# Fitting a nanobody to a bacterial ArsR-type protein

The surface this nanobody covers is made of two helical stretches, a short strand and neighboring loops, where acidic side chains lie beside nonpolar patches. It belongs to a bacterial HTH arsR-type domain-containing protein. All structures and binding outcomes here are computer predictions, not measurements.

Target: MPLALDPLIHQETRLRIVALLAGLGEGAKAEFTWLKEALGLTEGNLSSHLQKLEEAGYVRVEKGFRGKRPKTWVALTPEGRAAYEAYRKALLDLLQGR

Starting nanobody: EVQLVESGGGLVQPGGSLRLSCAASGFDFEFKQMSWVRQAPGKGLEWIGRIAGGNYTAYNPSLESLVTISRDNSKNTLYLQMNSLRAEDTATYYCARAEGYSDRSVGGMKYWGQGTTVTVSS

Predicted complex (target, then binder):
Amino acid sequence: MPLALDPLIHQETRLRIVALLAGLGEGAKAEFTWLKEALGLTEGNLSSHLQKLEEAGYVRVEKGFRGKRPKTWVALTPEGRAAYEAYRKALLDLLQGR
Amino acid sequence: EVQLVESGGGLVQPGGSLRLSCAASGFDFEFKQMSWVRQAPGKGLEWIGRIAGGNYTAYNPSLESLVTISRDNSKNTLYLQMNSLRAEDTATYYCARAEGYSDRSVGGMKYWGQGTTVTVSS
């Protein structure tokens, strides 16, 4: 039986979010507005998908500041990184006919 | 209508093992992080661990060698396996769900079961 693709990650927008976050490296975080612009999303669309990822335990959302400006930061959790890596392996296997 | 119902508690001898269950209903269980928390008599709440929407877990380091959290999404059921139980593991055990991400904290848990009591005694 082929490995199942994680249905939370196997959605175009959420895949793009977790892949981008994973590409920043372990322990890295992205500011919400940067992430929104990098992915070409509306604020509402990004917020909705981040909520789903956060509820699953795959990302965490932190409030903080850059200078005096309030900022929202997003990071991949250890669980989210593990889930993305498993998803990536499963998808590559599928695409290679394995 | 989120409901969480724990079961499987009872009296167990020191050194014994016990598996607790948590039946979940009223939400998309498969897509939600779940946690186990316990409260020993006269003590505060102690976070045991969590399991992400997949089967990716994290544990309280002090309990990691004693517990295993798993889930069966086809049965909407969360499990806590406990081994090598000691008298200090006597507690009421709760399954819980936070509204967002919950990292080692009990303060963000929005939905709680009624708990199941484990007594470890000779």
């Amino acid at each position: 039986m082929p490995l199942a693709l994680d249905p939370l990650i196997h959605q175009e927008t959420r895949l793009r979010i977790v892949a981008l976050l994973a590409g920043l490296g372990e322990g890295a975080k992205a500011e919400f507005t940067w992430l929104k612009e990098a992915l070409g999303l509306t604020e509402g669309n990004l917020s909705s998908h981040l909520q789903k990822l956060e509820e699953a335990g795959y990302v965490r959302v932190e409030k903080g500041f850059r200078g005096k400006r309030p900022k929202t930061w997003v990071a991949l959790t250890p669980e989210g990184r593990a889930a993305y890596e498993a998803y990536r392996k499963a998808l590559l296997d599928l695409l290679q006919g394995r | 209508e989120v409901q969480l119902v724990e079961s499987g508690g009872g009296l167990v001898q020191p050194g014994g093992s016990l598996r607790l269950s948590c039946a979940a209903s009223g939400f998309d269980f498969e897509f939600k992080q779940m946690s186990w928390v316990r409260q020993a008599p006269g003590k505060g709440l102690e976070w045991i661990g969590r399991i992400a929407g997949g089967n990716y877990t994290a544990y309280n380091p002090s309990l990691e060698s004693l517990v295993t959290i798993s889930r069966d999404n086809s049965k909407n059921t969360l499990y806590l396996q406990m081994n090598s139980l000691r008298a200090e593991d006597t507690a009421t055990y709760y399954c819980a769900r936070a509204e967002g991400y919950s990292d080692r904290s009990v303060g963000g848990m929005k939905y709680w079961g009624q708990g199941t009591t484990v007594t470890v005694s000779s």

Numbering is sequential along each chain, with no antibody scheme applied. In the binder's first binding loop, CDR1, Phe31 rests on target Pro7 and Leu8. In CDR2, Arg50 forms a salt bridge with target Glu79, and in CDR3, Tyr101 lies across target Glu54, Gly57, Arg60 and Thr77.

Each design makes substitutions in the parent, the best binder so far. Residues belong to the binder unless marked as the target's.

## Leu30, Leu33, Tyr50 and Gly101

Would leucine in place of both Glu30 and Gln33, tyrosine in place of Arg50 and glycine in place of Tyr101 be preferred over the starting design?

Result: No, the parent is predicted to bind far better. No reliable binding pose emerges. Losing Arg50's charge and Tyr101's ring plausibly removes two anchors at once.

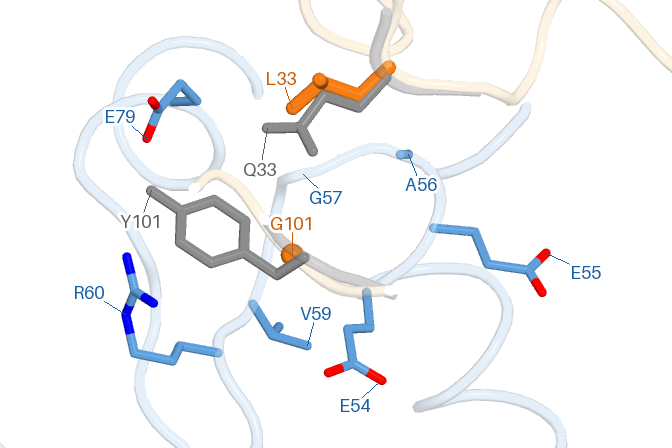
Positions 101 and 33 change to glycine and leucine near target Glu55, Gly57 and Arg60, with old side chains gray, new ones orange and the target blue. Each close-up shows one of several predicted models, with close polar atoms joined by dashes; a bond that most other predictions lack is treated as absent in the text.

## Leu33, Ile56 and Lys99

With leucine in place of Gln33, isoleucine in place of Tyr56 and lysine in place of Glu99, would the binder hold on more firmly?

Result: Yes, more firmly in the prediction, and this becomes the parent. Leu33 keeps the backbone hydrogen bond to target Glu55, and Ile56 still covers target Glu79, Ala82 and Ala83. Target Tyr58 loses contact with Ala52 but gains a hydrogen bond from Gly53's backbone, while Tyr101 gains one to target Glu79. Lys99 makes no lasting contact, though its charge may suit this acidic surface. The three contributions cannot be separated.

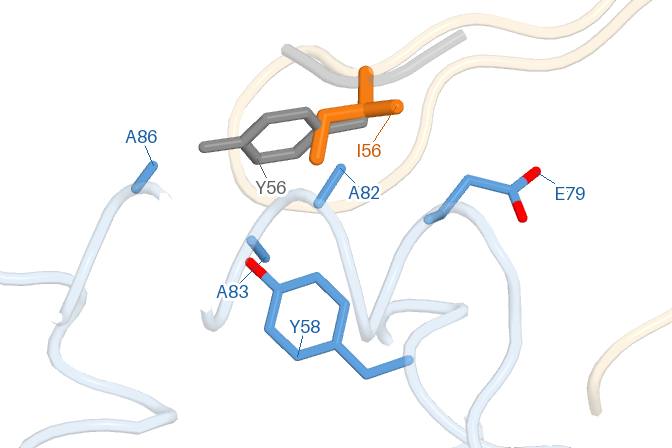
Isoleucine in place of Tyr56, beside target Glu79, Ala82 and Ala83.

## Trp33, Leu54, Leu99 and Asn101

Would tryptophan in place of Leu33, leucine in place of both Gly54 and Lys99, and asparagine in place of Tyr101 outcompete the parent?

Result: No, it is predicted to lose heavily, and its placement is uncertain. Bulkier residues at 33 and 54 may crowd close backbone contacts, and asparagine probably cannot cover what Tyr101 does.

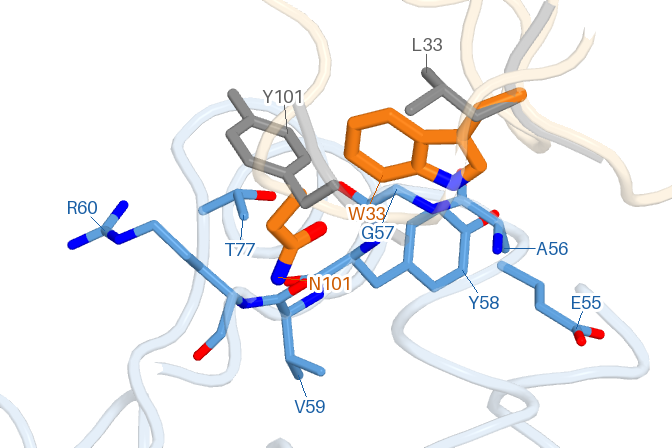
Asn101 and Trp33, overlaid on the parent's pose near target Gly57, Arg60 and Thr77.

## Ile29 and Met33

Would isoleucine in place of Phe29 and methionine in place of Leu33 be preferred?

Result: No, neither design is predicted to bind better, so the parent stays. Met33 keeps leucine's contacts with target Glu55 and Gly57, and position 29 remains off the interface. Lys32 loses contact with target Glu55 at no evident cost.

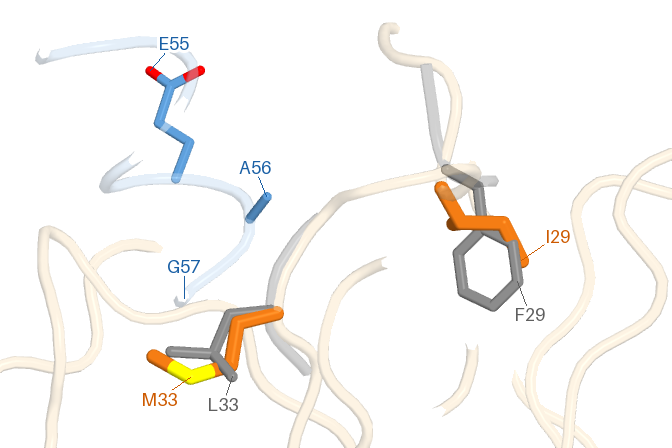
The Met33 and Ile29 substitutions, with target Glu55, Ala56 and Gly57.

## Met31 and Asn105

With methionine in place of Phe31 and asparagine in place of Ser105, would the binder hold on more firmly?

Result: Yes, the modelled hold is firmer, and this is the new parent. Met31 touches the same target residues, Pro7 and Leu8, and a flexible chain may fit them better than a rigid ring. Position 105 has no stable contact either way, but could contribute indirectly.

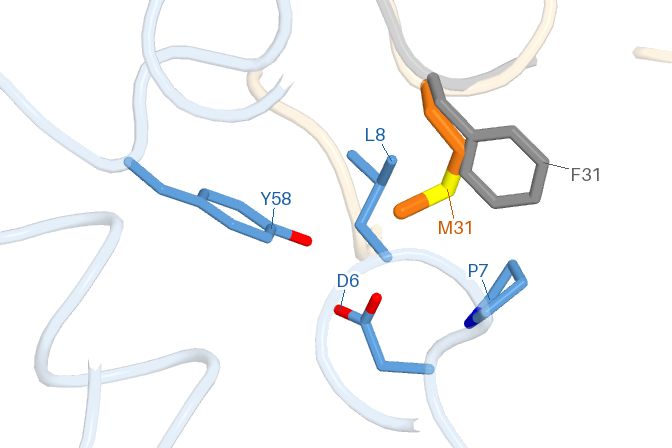
Methionine in place of Phe31, beside target Pro7 and Leu8.

## Gly31, Gln33 and Tyr56

Would glycine in place of Met31, glutamine in place of Leu33 and tyrosine in place of Ile56 outcompete the parent?

Result: No, it is expected to lose. Without a side chain, Gly31 gives up the packing against target Pro7 and Leu8. The hydrogen bonds from Gly53 to target Tyr58 and from Tyr101 to target Glu79 also disappear.

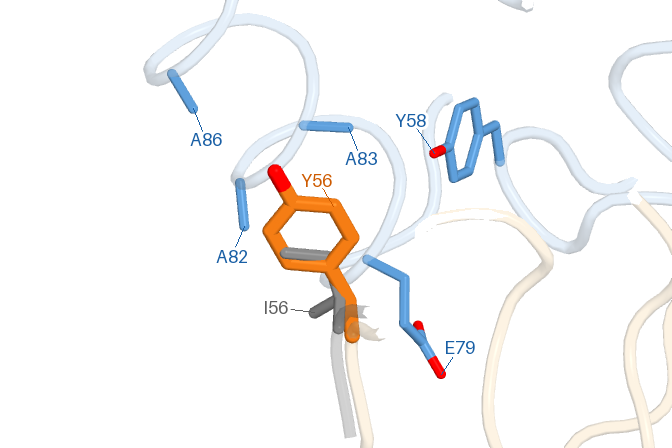
Tyrosine in place of Ile56, near target Tyr58, Glu79 and Ala82.

## Tyr56 and Asp110

Would tyrosine in place of Ile56 and aspartate in place of Lys110 be preferred?

Result: No, predicted binding is far better for the parent. No convincing complex forms. Earlier designs dock with Tyr56, so suspicion falls on Asp110. Lys110 has no regular target contact, but reversing its charge might disturb CDR3 or repel the acidic surface.

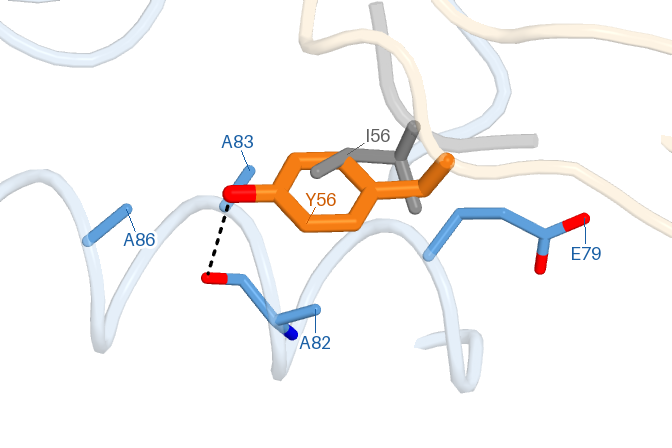
Tyrosine in place of Ile56, with target Glu79, Ala82 and Ala83.

## Phe31 and Tyr56

With phenylalanine in place of Met31 and tyrosine in place of Ile56, would the grip be firmer?

Result: No, the computed grip is weaker. Both rings touch the same target residues as the chains they replace, so the contacts alone do not explain the loss.

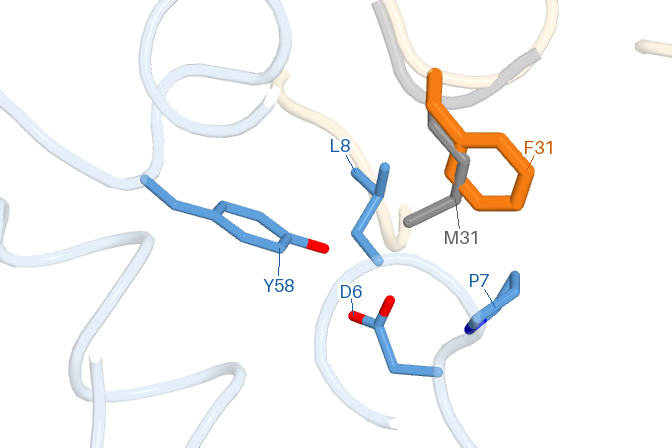
Phenylalanine in place of Met31, beside target Pro7 and Leu8.

## Phe31 and Gln33

Would phenylalanine in place of Met31 and glutamine in place of Leu33 outcompete the parent?

Result: No, the prediction has it losing. Phe31 adds a backbone hydrogen bond with target Ala56, but Gly53 loses its bond to target Tyr58, and Tyr101 no longer packs against target Glu79. The trade appears unfavorable.

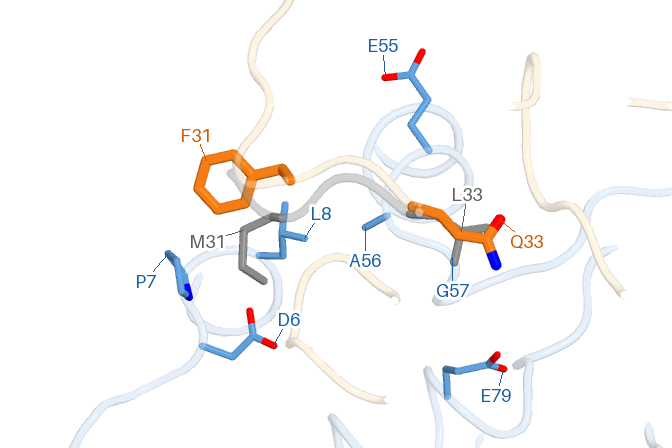
The Phe31 and Gln33 substitutions, with target Pro7, Leu8, Glu55 and Gly57.

## Leu29, Phe31, Gly55 and Pro56

Would leucine in place of Phe29, phenylalanine in place of Met31, glycine in place of Asn55 and proline in place of Ile56 be preferred?

Result: No, the parent is expected to bind far better. Pro56 misses target Ala83, and Gly53 loses its bond to target Tyr58. Adjacent glycine and proline may reshape CDR2, whose backbone is part of the interface.

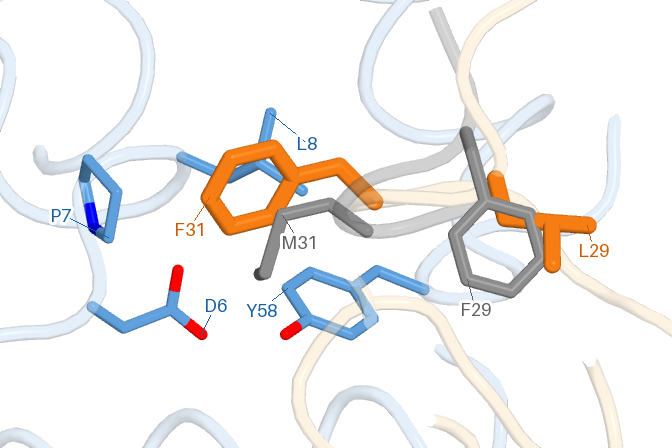
The Phe31 and Leu29 substitutions, with target Pro7 and Leu8.

## Tyr50 and Phe99

With tyrosine in place of Arg50 and phenylalanine in place of Lys99, would the binder hold on more firmly?

Result: No, far less firmly by prediction, with no dependable pose. Two positive charges go. Arg50 seems the more serious loss, since it pairs with target Glu79 while Lys99 has no consistent partner on the target.

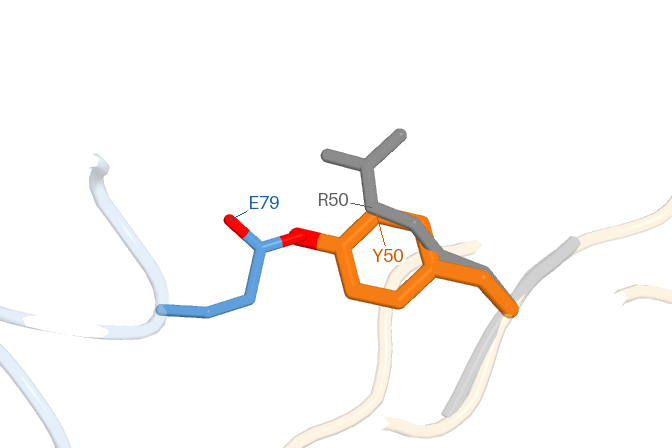
Tyrosine in place of Arg50, overlaid on the parent's pose near target Glu79.

## Phe31, Tyr56 and Gly98

Would phenylalanine in place of Met31, tyrosine in place of Ile56 and glycine in place of Ala98 outcompete the parent?

Result: No, it is predicted to lose. Contacts are unchanged, and position 98 stays off the interface. The two aromatic substitutions already lose without Gly98, so they may suffice here.

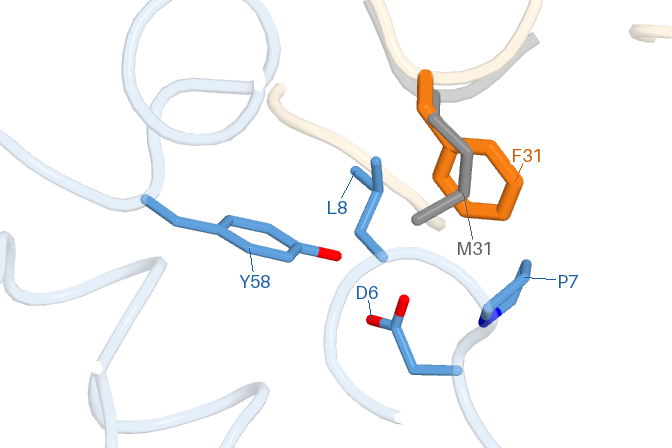
Phenylalanine in place of Met31, near target Asp6, Pro7 and Leu8.

## Phe31, Tyr56, Gly98 and Asp107

Would those same three substitutions be preferred with aspartate in place of Gly107 added?

Result: No, modelled binding still favors the parent. Like the glycine it replaces, Asp107 finds no stable target contact, and it brings no evident compensation.

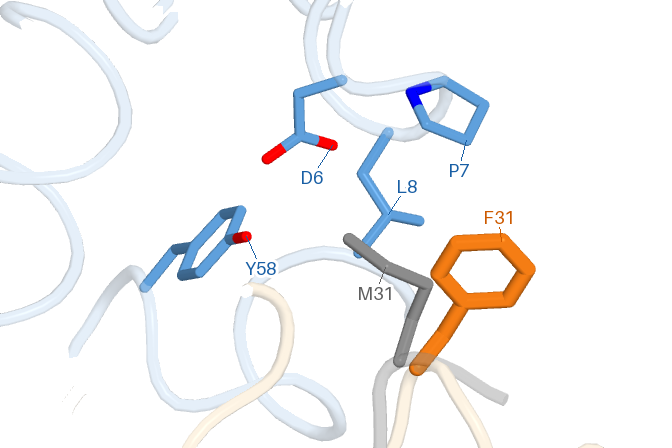
Phenylalanine in place of Met31, with target Pro7, Leu8 and Tyr58.

## Ser28, Phe31, Gln33 and Tyr56

Would serine in place of Asp28, phenylalanine in place of Met31, glutamine in place of Leu33 and tyrosine in place of Ile56 give a firmer hold?

Result: No, the predicted hold is weaker. Ser28 stays off the interface, while the others restore starting residues. Ala52 regains contact with target Tyr58, but Gly53's bond to that residue and Tyr101's to target Glu79 vanish, which may matter more.

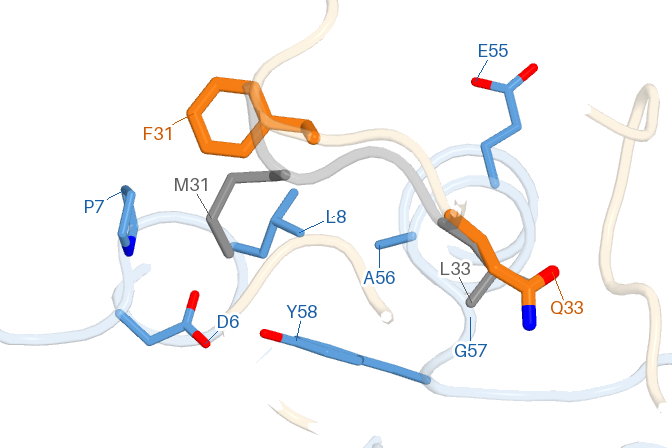
The Phe31 and Gln33 substitutions, near target Pro7, Leu8 and Glu55.

## Ile29, Phe31, Tyr56 and Leu109

Would isoleucine in place of Phe29, phenylalanine in place of Met31, tyrosine in place of Ile56 and leucine in place of Met109 outcompete the parent?

Result: No, it is expected to lose. Phe31 also reaches target Asp6, and Tyr56 hydrogen-bonds to the backbone of target Ala82, while Lys32 leaves target Glu55. Added contacts need not mean a better fit.

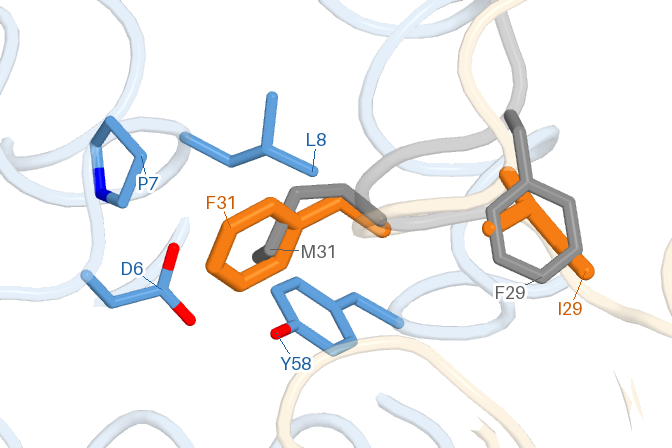
The Phe31 and Ile29 substitutions, with target Asp6, Pro7 and Leu8.

## Arg32, Tyr50, Asn53 and Val58

Would arginine in place of Lys32, tyrosine in place of Arg50, asparagine in place of Gly53 and valine in place of Ala58 be preferred?

Result: No, the parent is predicted to bind far better. The design cannot be placed reliably. Tyrosine cannot form Arg50's salt bridge, and Asn53 may intrude where glycine bonds to target Ala56 and Tyr58.

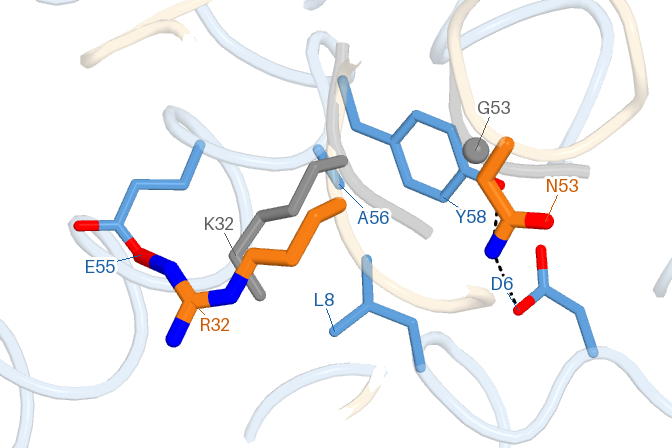
The Asn53 and Arg32 substitutions, with target Glu55, Ala56 and Tyr58.

## Gln53, Ser97 and Asp100

Would glutamine in place of Gly53, serine in place of Arg97 and aspartate in place of Gly100 give a firmer grip?

Result: No, the computed grip is far weaker and the pose uncertain. Crowding at 53 is again plausible. In the parent, Arg97 and Gly100 graze target Glu55 and Glu54 respectively, so a more negative CDR3 could also be repelled.

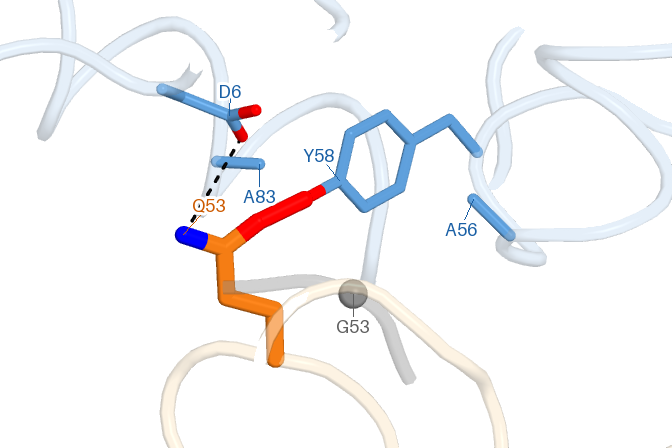
Glutamine in place of Gly53, near target Ala56 and Tyr58.

## Leu29, Val102, Asp104 and Trp107

Would leucine in place of Phe29, valine in place of Ser102, aspartate in place of Arg104 and tryptophan in place of Gly107 outcompete the parent?

Result: Yes, it is predicted to win, and these substitutions are kept. None of these positions consistently touches the target before or after, so contacts do not explain the gain. An effect on loop shape is possible.

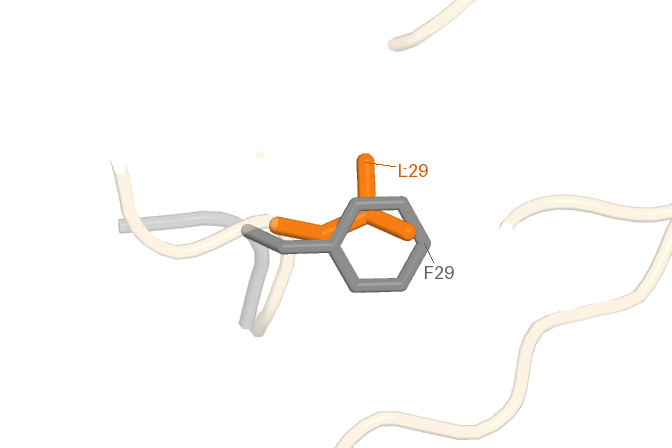
Leucine in place of Phe29, with no target residue close enough to show.

## What this target wants from a binder

That last design is the best overall, with a confidently modelled interface and far better predicted binding than the start. It carries Leu29, Met31, Leu33, Ile56, Lys99, Val102, Asp104, Asn105 and Trp107.

Final nanobody: EVQLVESGGGLVQPGGSLRLSCAASGFDLEMKLMSWVRQAPGKGLEWIGRIAGGNITAYNPSLESLVTISRDNSKNTLYLQMNSLRAEDTATYYCARAKGYVDDNVWGMKYWGQGTTVTVSS

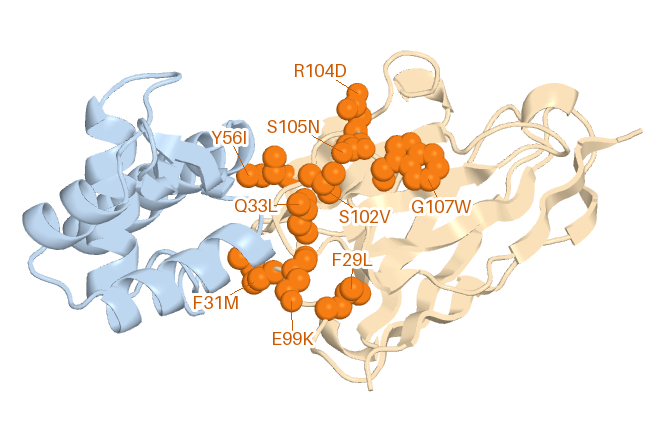
The final complex, with the target pale blue, the binder pale orange and side chains that differ from the start as orange spheres.

The predictions favor nonpolar, nonaromatic side chains at three positions: methionine at 31 against target Pro7 and Leu8, leucine or methionine at 33 over target Gly57, and isoleucine at 56 against target Glu79, Ala82 and Ala83.

They also favor partners for the target's glutamates. In the final complex, target Glu79 takes a salt bridge from Arg50 and a hydrogen bond from Tyr101, which also covers target Gly57, Arg60 and Thr77. Arg97 pairs with target Glu55. Glycines at 53 and 54 probably let the backbone approach closely enough to bond with target Ala56 and Tyr58.

Every design changes several residues, so advice on single positions remains inference. Net charge alone is no guide, since the final design accepts aspartate in place of Arg104. The predictions disfavor designs that replace Arg50, shrink Tyr101, enlarge Gly53 or Gly54, put proline at 56, or return aromatic rings to 31 and 56.